# Side-chain requirements of a minibinder for a *Brevundimonas* histidine kinase

A protein surface that mixes aliphatic and charged side chains poses a double problem: a binder must shield the hydrocarbon from water while leaving each charge either solvated or paired. The site considered here, on a histidine kinase from *Brevundimonas*, is a largely helical surface of this kind, and the binder is a three-helix protein of 67 residues. All structures and effects reported below come from computational prediction, not measurement.

Target sequence: MAGSDLTRLVEAIADLRPPATDGEAIADLRRTLTALPQAQKATVRAVLGRVEGAASGPLHVHGGLSALLAADRYGLGFERLARAEDGLKQAAGGARVLMDLAGVTAWWGRLLATPDVRVIGALPDDAARLPQALMIGRTRPEPTGDDRTFWVTDSPMPEPRLVEVLGLNGLAAAPLIATGGLKLMMIAGYVQADDGRLDGLPGTLTGVIGAAPTF

Starting binder sequence: MANFSPEEERYLEAIGEALASRYPLEGIEEAALFLAALLRRSRSPRMRRYGEIFERLHEVFEGARRR

Here is the predicted structure of the unmutated complex.
């Protein structure tokens, strides 16, 4: 079959400078994927995800939504865990673990006390959708220029007010979930844990728990 | 030609079968070609290895399409 959009893009890639780092290669990939028609983009993401899932070491999942999201994005080569506590242990041991945000416990709040384990991914990972599951692990990804940062607070302030306060500090945010007195906010961009824009924000128990790229 | 062990080859075929069960073969063949072309040019050894993997998948899909 002649003349597909993907075939034409292959020809255009020859004119790009070879990327020197993983971050540059990922940025080139993201830029090129943005240019593709939606059906072709979905196919490229599926092929990439299956190899990425297989090549990145053990993947564990906790929760039915995480299992569906992982199967769609990475394929079926993951191990299911019955409890969120098992997921935190596996991540501390070096595995990648995808876990449902929804549930009876704010497992993600425990990341405030475990700096070696961070959010390193999130699904869905396209820019138009909010994540419903977070991937945690010990290996932090490089910033890609199109990342989302996850911030926890125990503030009783209603979520619309938290978004407003974050915005006044220069941080564009959306609420993801509130569980057990903790709230999880998603901030646009790659925000370091010591970023000055986080100073003085509402809450006693607060902090950045990681970041994840979009695709 | 990239080096793949027999275990790696079996693994790549399993990935290919899973993809072929959900996507048209021509489409995933073109996607693999695109990913290979993009990533094989990287100076990062990790990204080049991904490029090699996608090149091998392209060959697997191309062979399956011809059958």
């Amino acid at each position: 079959m002649a003349g597909s959009d993907l075939t034409r893009l292959v020809e255009a890639i020859a004119d790009l400078r070879p990327p020197a780092t993983d971050g540059e290669a990922i940025a080139d990939l993201r830029r090129t994927l943005t240019a593709l028609p939606q059906a072709q983009k979905a196919t490229v993401r599926a092929v990439l995800g299956r190899v990425e899932g297989a090549a990145s070491g053990p993947l564990h999942v906790h929760g039915g939504l995480s299992a569906l999201l992982a199967a769609d994005r990475y394929g079926l080569g993951f191990e299911r865990l019955a409890r969120a506590e098992d997921g935190l242990k596996q991540a501390a041991g070096g595995a990648r673990v995808l876990m449902d945000l929804a549930g009876v416990t704010a497992w993600w709040g425990r990341l405030l006390a475990t700096p070696d384990v961070r959010v390193i991914g999130a699904l869905p990972d396209d820019a138009a959708r909010l994540p419903q599951a977070l991937m945690i692990g010990r290996t932090r990804p490089e910033p890609t220029g199109d990342d989302r940062t996850f911030w926890v607070t125990d503030s009783p302030m209603p979520e619309p007010r938290l978004v407003e306060v974050l915005g006044l500090n220069g941080l564009a945010a959306a609420p993801l979930i509130a569980t057990g007195g903790l709230k999880l906010m998603m901030i646009a961009g790659y925000v370091q844990a010591d970023d000055g824009r986080l100073d003085g924000l509402p809450g006693t128990l607060t902090g950045v728990i990681g970041a994840a790229p979009t695709f | 030609m990239a080096n793949f062990s027999p275990e790696e080859e079996r693994y790549l075929e399993a990935i290919g079968e899973a993809l072929a069960s959900r996507y048209p073969l021509e489409g995933i063949e073109e996607a693999a070609l695109f990913l290979a072309a993009l990533l094989r040019r990287s100076r990062s050894p990790r990204m080049r290895r991904y490029g090699e993997i996608f090149e091998r998948l392209h060959e697997v899909f191309e062979g399956a399409r011809r059958r």

In the starting model, binder helix 2 lies across the target's leucines and valines, helix 1 runs past target Arg50, and helix 3 reaches target Asp22 and Val51. All mutations are in the binder, and each mutant is compared with the parent sequence, meaning the best design up to that point.

## Aspartate in place of Ala18

The predicted result of aspartate in place of Ala18 is improved binding. The alanine, on helix 1, has no stable partner, whereas the aspartate forms a salt bridge with target Arg50, and binder Tyr23 gains contact with target Thr43. Pairing the arginine's positive charge probably accounts for the gain. Asp18 is carried forward.

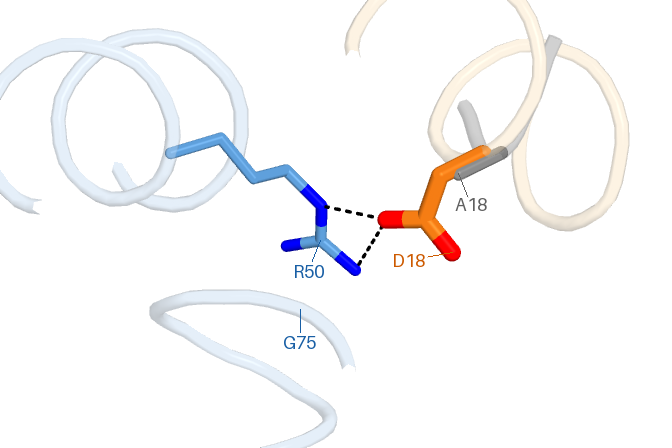
Aspartate in place of Ala18, with the old side chain in gray, the new one in orange, and target Arg50 and Gly75 in blue. The close-ups each come from a single predicted structure, whose polar contacts are dashed; the text goes by what most predictions agree on, which may be fewer bonds.

## Lysine in place of Ile28, tryptophan in place of Glu30, tyrosine in place of Phe54

Computationally, the binder carrying Lys28, Trp30 and Tyr54 compares very unfavorably with the parent sequence. In the parent, Ile28 and Glu30 of helix 2 touch target Val47 and Leu6, respectively, while Phe54 of helix 3 covers target Val47, Leu48 and Val51. The mutant cannot be placed reliably, so its contacts are unknown. Bringing a charge and a hydroxyl toward nonpolar surface may be costly, but no single mutation can be blamed.

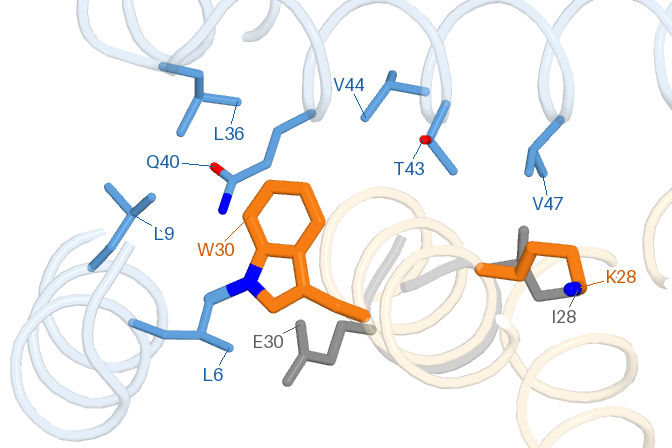
Tryptophan in place of Glu30 and lysine in place of Ile28, with target Leu6, Gln40, Val44 and Val47.

## Tryptophan in place of Ile28 and Arg43, leucine in place of Tyr50

Predicted binding with Trp28, Trp43 and Leu50 is far worse than that of the parent sequence. Trp28 spreads over target Thr43, Val44 and Val47, exactly the residues that binder Ala31 loses, suggesting that the indole holds helix 2 away. Leu50 touches target Leu48 but gives up the tyrosine's contacts with target Val51, Glu52 and Ala55. Trp43, in a loop, retains the backbone hydrogen bond to target Pro19 and seems the least likely cause.

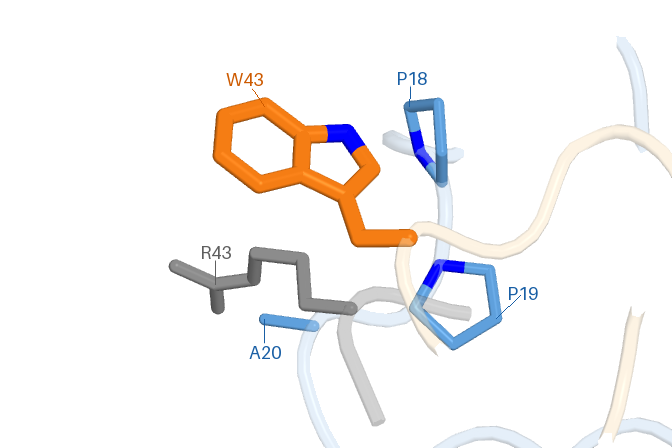
Tryptophan in place of Arg43, with target Pro18, Pro19 and Ala20.

## Glutamate in place of Ala31

Set against the parent sequence, the Glu31 mutant is expected to be a much weaker binder. Ala31, on helix 2, fits against target Thr43, Val44 and Val47. The glutamate instead meets target Thr32 and Leu36, and the binder shifts on the target. The original niche apparently cannot accommodate a longer, charged side chain.

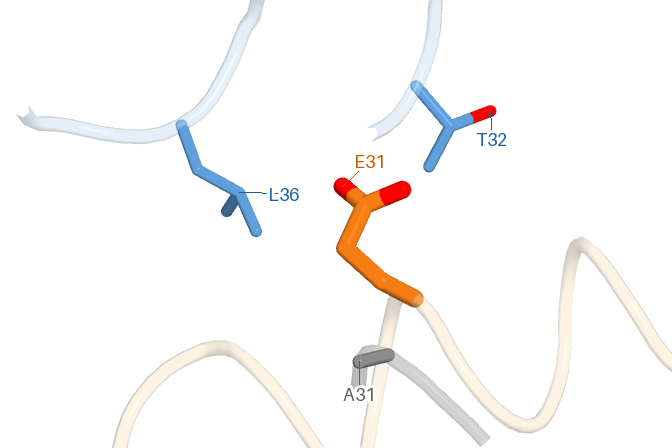
Glutamate in place of Ala31, with target Thr32 and Leu36 and the old binder superposed on the new pose.

## Lysine in place of Arg40

Lysine in place of Arg40 brings essentially no change in modelled engagement of the target. Neither side chain makes a lasting target contact from this helix 2 position, and the charge is conserved. The parent sequence keeps arginine.

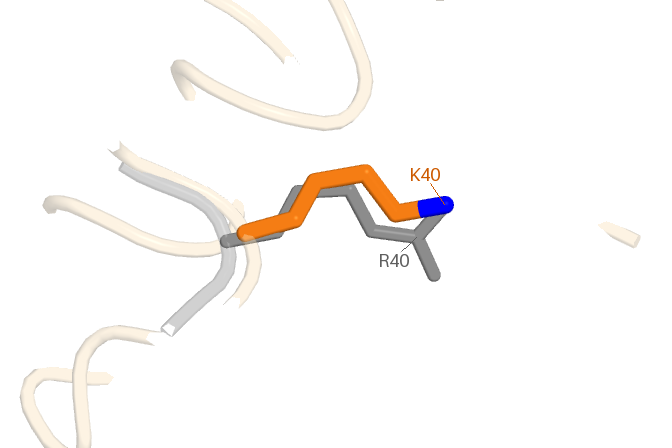
Lysine in place of Arg40, with no target residue near enough to be drawn.

## Tyrosine in place of Leu33

The predicted interaction of the Tyr33 mutant keeps the strength of the parent sequence. Binder Leu33 only grazes target Val10, whereas the tyrosine rests against it, and binder Glu30 gains a hydrogen bond to target Ser4. These added contacts bring no evident benefit, and leucine stays.

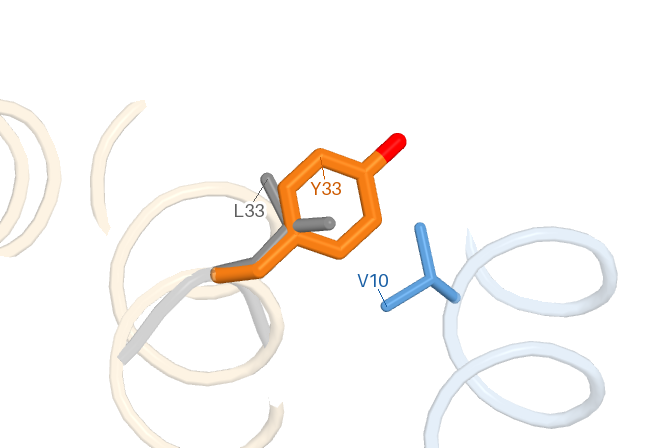
Tyrosine in place of binder Leu33, with target Val10.

## Asparagine in place of Phe34

For asparagine in place of Phe34, the prediction is much poorer binding. The phenyl ring reaches from helix 2 into a hydrophobic pocket that includes target Leu6, Leu9, Val10, Ile13, Leu29 and Val44. Asparagine merely brushes target Val10, and binder Ala31 loses part of its packing. A short polar amide seems unable to replace the buried hydrocarbon.

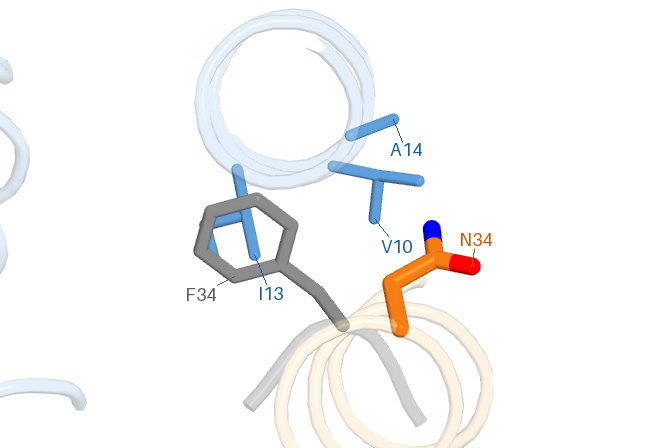
Asparagine in place of Phe34, with target Val10, Ile13 and Ala14 and the old binder superposed on the new pose.

## Methionine in place of Arg46, leucine in place of Phe54, histidine in place of Leu57

In the computation, the binder carrying Met46, Leu54 and His57 on helix 3 binds far less favorably than the parent sequence. Met46 still touches target Asp22 but cannot form the arginine's salt bridge. Leu54 keeps only target Val51 among the phenylalanine's partners, and His57 loses a glancing contact with that valine. The missing ion pair is a plausible cause, although it is not tested alone.

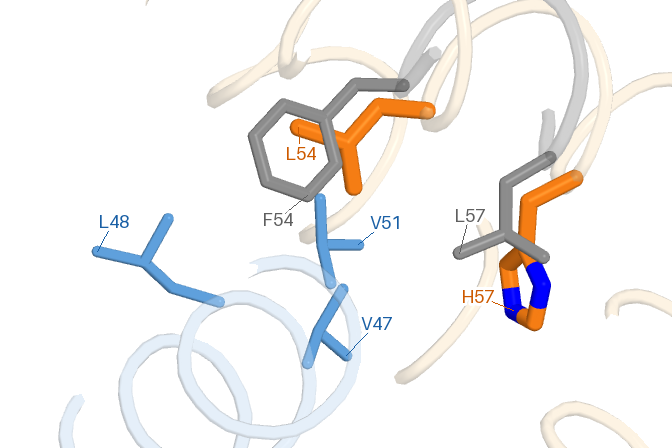
Leucine in place of Phe54 and histidine in place of Leu57, with target Val47, Leu48 and Val51.

## Alanine in place of Arg22, tryptophan in place of Glu30, histidine in place of Arg43

Modelled binding with Ala22, Trp30 and His43 is on par with that of the parent sequence. Ala22 removes a positive charge near target Arg50, Trp30 lies against target Leu6, Leu36, Gln40 and Val44, and His43 preserves the backbone hydrogen bond to target Pro19. The contacts do not explain why less repulsion and broader packing yield nothing, and the mutations are not kept. Tolerance of Trp30 here does suggest that the earlier loss with it owes more to Lys28 or Tyr54.

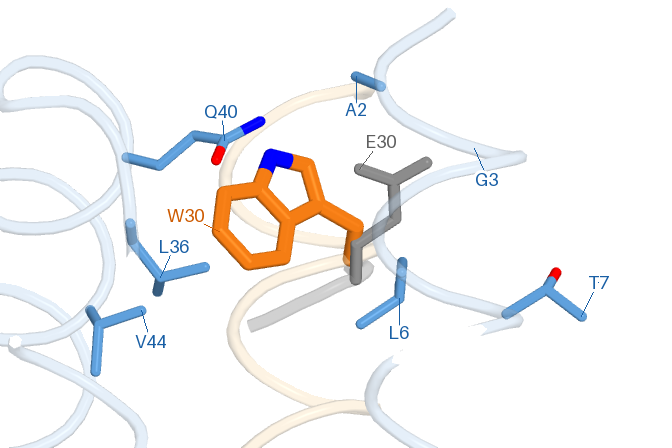
Tryptophan in place of Glu30, with target Leu6, Leu36, Gln40 and Val44.

## Leucine in place of Tyr11, isoleucine in place of Phe34, valine in place of Leu38

The mutant with Leu11, Ile34 and Val38, set against the parent sequence, is predicted to be a stronger binder. Leu11, on helix 1, keeps the contact with target Ala54. Ile34 covers a narrower patch than the ring, at target Leu6, Leu9 and Leu36, while Val38 retains target Ile13, Asp28 and Leu29 and adds Thr32. Binder Leu33 and Ala37 also gain packing, so the smaller side chains may let helix 2 sit more snugly. All three mutations are carried forward, with their separate contributions unresolved by this comparison.

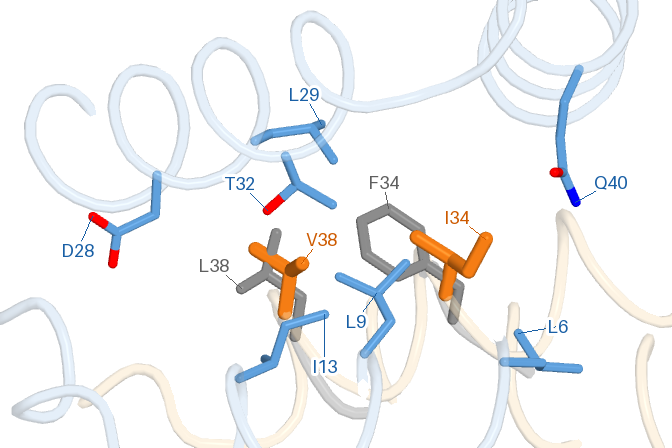
Isoleucine in place of Phe34 and valine in place of Leu38, with target Leu6, Leu9, Ile13, Leu29 and Thr32.

## Phenylalanine in place of Ile34

Restoring phenylalanine in place of Ile34 brings a loss in computed engagement of the target. The ring regains partners such as target Val10, Leu29 and Val44, but binder Glu30 and Leu33 both lose target Leu6, and Leu33 also loses target Val10. This reversion isolates a preference for isoleucine in the present background, perhaps because the ring makes its contacts at its neighbors' expense.

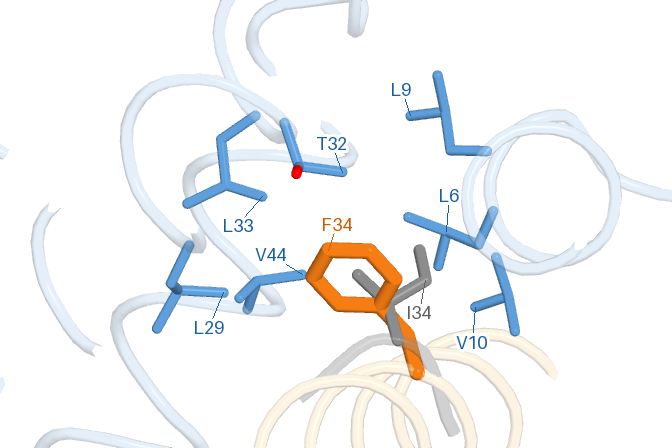
Phenylalanine in place of Ile34, with target Leu6, Val10, Leu29, Thr32 and Val44.

## Valine in place of Ile15, phenylalanine in place of Leu19, methionine in place of Ile34

The modelled interaction of the mutant with Val15, Phe19 and Met34 loses a great deal of strength against the parent sequence. In the parent, Ile15 and Leu19 of helix 1 rest on target Arg50, Leu19 also meets target Ala46 and Val47, and Ile34 sits among target leucines. No dependable arrangement emerges for the mutant, so contacts cannot explain the loss. Conserving hydrophobic character is evidently not enough.

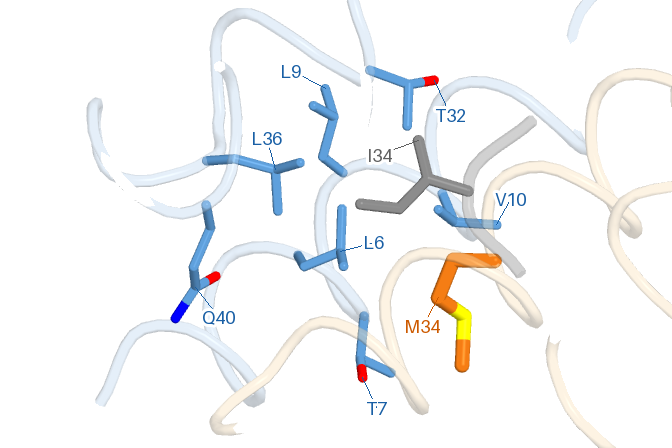
Methionine in place of Ile34, with target Leu6, Leu9, Val10 and Leu36.

## Isoleucine in place of Val38

The predicted result of isoleucine in place of Val38 is that binding is essentially unaffected. Both β-branched side chains touch target Ile13, Asp28, Leu29 and Thr32, so there appears to be room for an extra carbon but no reward for it. Valine stays.

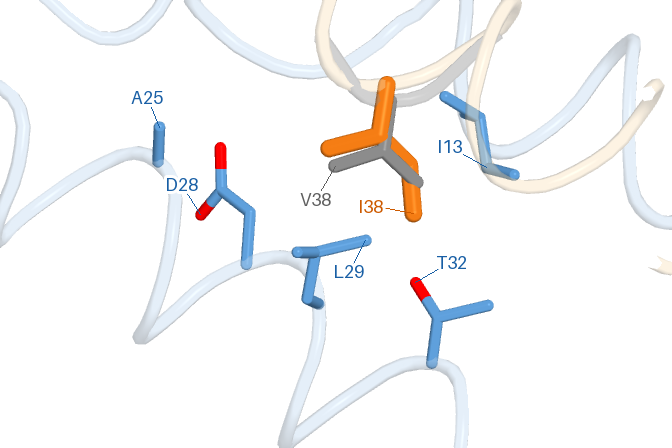
Isoleucine in place of Val38, with target Ile13, Asp28, Leu29 and Thr32.

## Glutamate in place of Asp18

Computationally, the binder carrying Glu18 binds comparably to the parent sequence. The salt bridge with target Arg50 persists, suggesting that the carboxylate matters more than the length of its tether. Aspartate is retained.

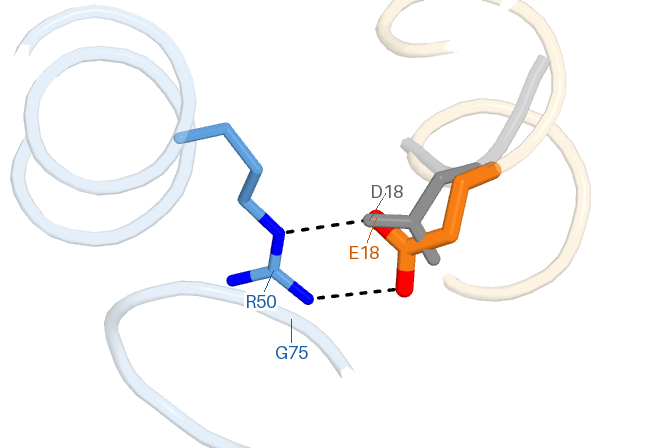
Glutamate in place of Asp18, with target Arg50 and Gly75.

## Alanine in place of Phe54

Predicted binding with alanine in place of Phe54 is better than that of the parent sequence. The ring's packing against target Val47, Leu48 and Val51 dwindles to a marginal contact with Val51, and binder Ile28 loses its hold on target Val47. Binder Ile53, however, gains target Ala54 and Ala55. Removing the ring may let helix 3 settle against these alanines, although the contacts explain the gain only partly. The mutation is carried forward.

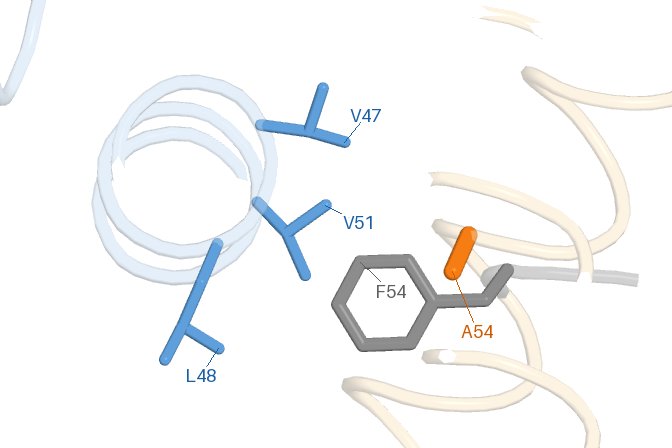
Alanine in place of Phe54, with target Val47, Leu48 and Val51.

## Glycine in place of Ile28, phenylalanine in place of Ile34, histidine in place of Val38

Set against the parent sequence, the mutant with Gly28, Phe34 and His38 is expected to bind far more weakly. Position 28 contacts the target only lightly before and after, but glycine may destabilize helix 2. His38 hydrogen-bonds to target Asp28 while leaving target Leu29 and Thr32, and Phe34 meets only target Val10. The binder shifts, and its Ala31 loses target Thr43 and Val44. The new polar contact apparently cannot offset the disrupted packing.

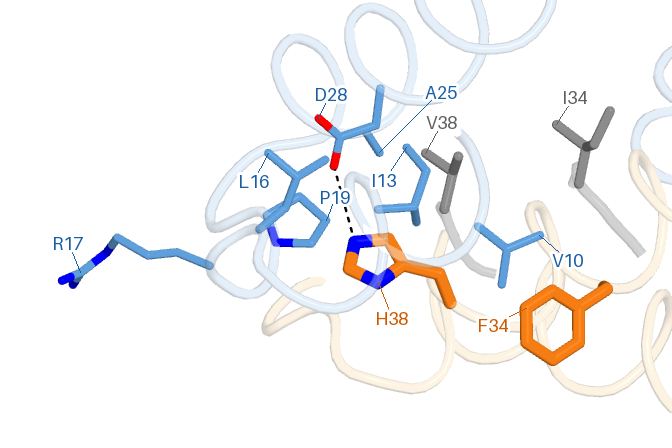
Histidine in place of Val38 and phenylalanine in place of Ile34, with target Val10, Ile13, Leu16, Pro19 and Asp28.

## Leucine in place of Ile53

The computed interaction of the Leu53 mutant is about as strong as that of the parent sequence. Leucine keeps the isoleucine's contacts with target Val51 and Ala55 and loses target Ala54, so this helix 3 position seems to accept either branching pattern. Isoleucine stays.

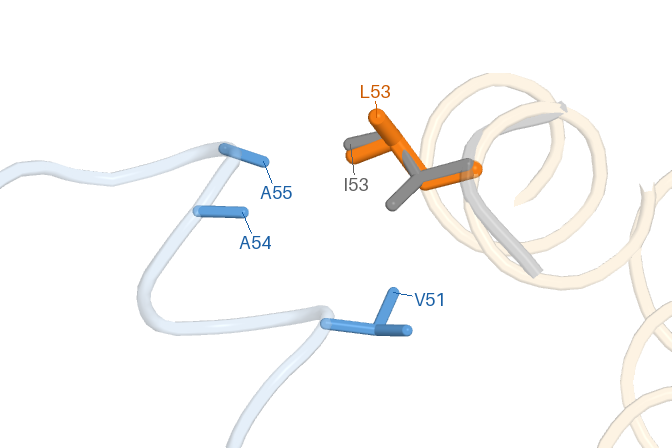
Leucine in place of Ile53, with target Val51, Ala54 and Ala55.

## The preferred design and what the target asks of a binder

The best design of the series differs from the start by Leu11, Asp18, Ile34, Val38 and Ala54. It is predicted to bind far better than the starting sequence, and its interface is modelled with confidence.

Final binder sequence: MANFSPEEERLLEAIGEDLASRYPLEGIEEAALILAAVLRRSRSPRMRRYGEIAERLHEVFEGARRR

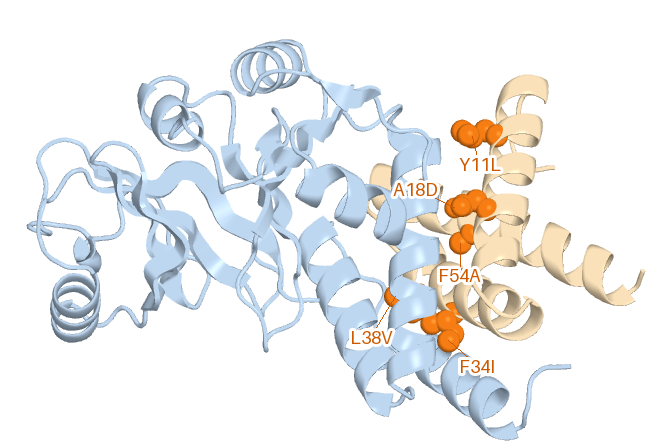
The final complex, with the target in pale blue, the binder in pale orange, and side chains that differ from the start as orange spheres.

The predictions favor a closely fitting aliphatic face on binder helix 2: a small residue at position 31, isoleucine over phenylalanine at 34, and valine or isoleucine at 38. Binder Leu35 shares this face but is not varied. On the flanks, binder Ile15 and Leu19 pack around target Arg50, and binder Tyr50 and Ile53 cover target Val51 and Ala55, with alanine preferred to phenylalanine at binder position 54.

Around this core, the predictions favor complementary charge. Either aspartate or glutamate at binder position 18 pairs with target Arg50, and, on less direct evidence, binder Arg46 is worth keeping opposite target Asp22. Binder position 43 bonds to target Pro19 through its backbone and keeps that bond with each side chain tried.

The predictions argue most clearly against glutamate at binder position 31 and a small polar residue at 34. Replacing binder Ile28, or reshaping positions 15 and 19, also calls for caution, though these changes appear only in combinations. Added bulk at positions 30, 33 and 38 brings no predicted gain, and the target appears to favor side chains that leave their neighbors room to pack.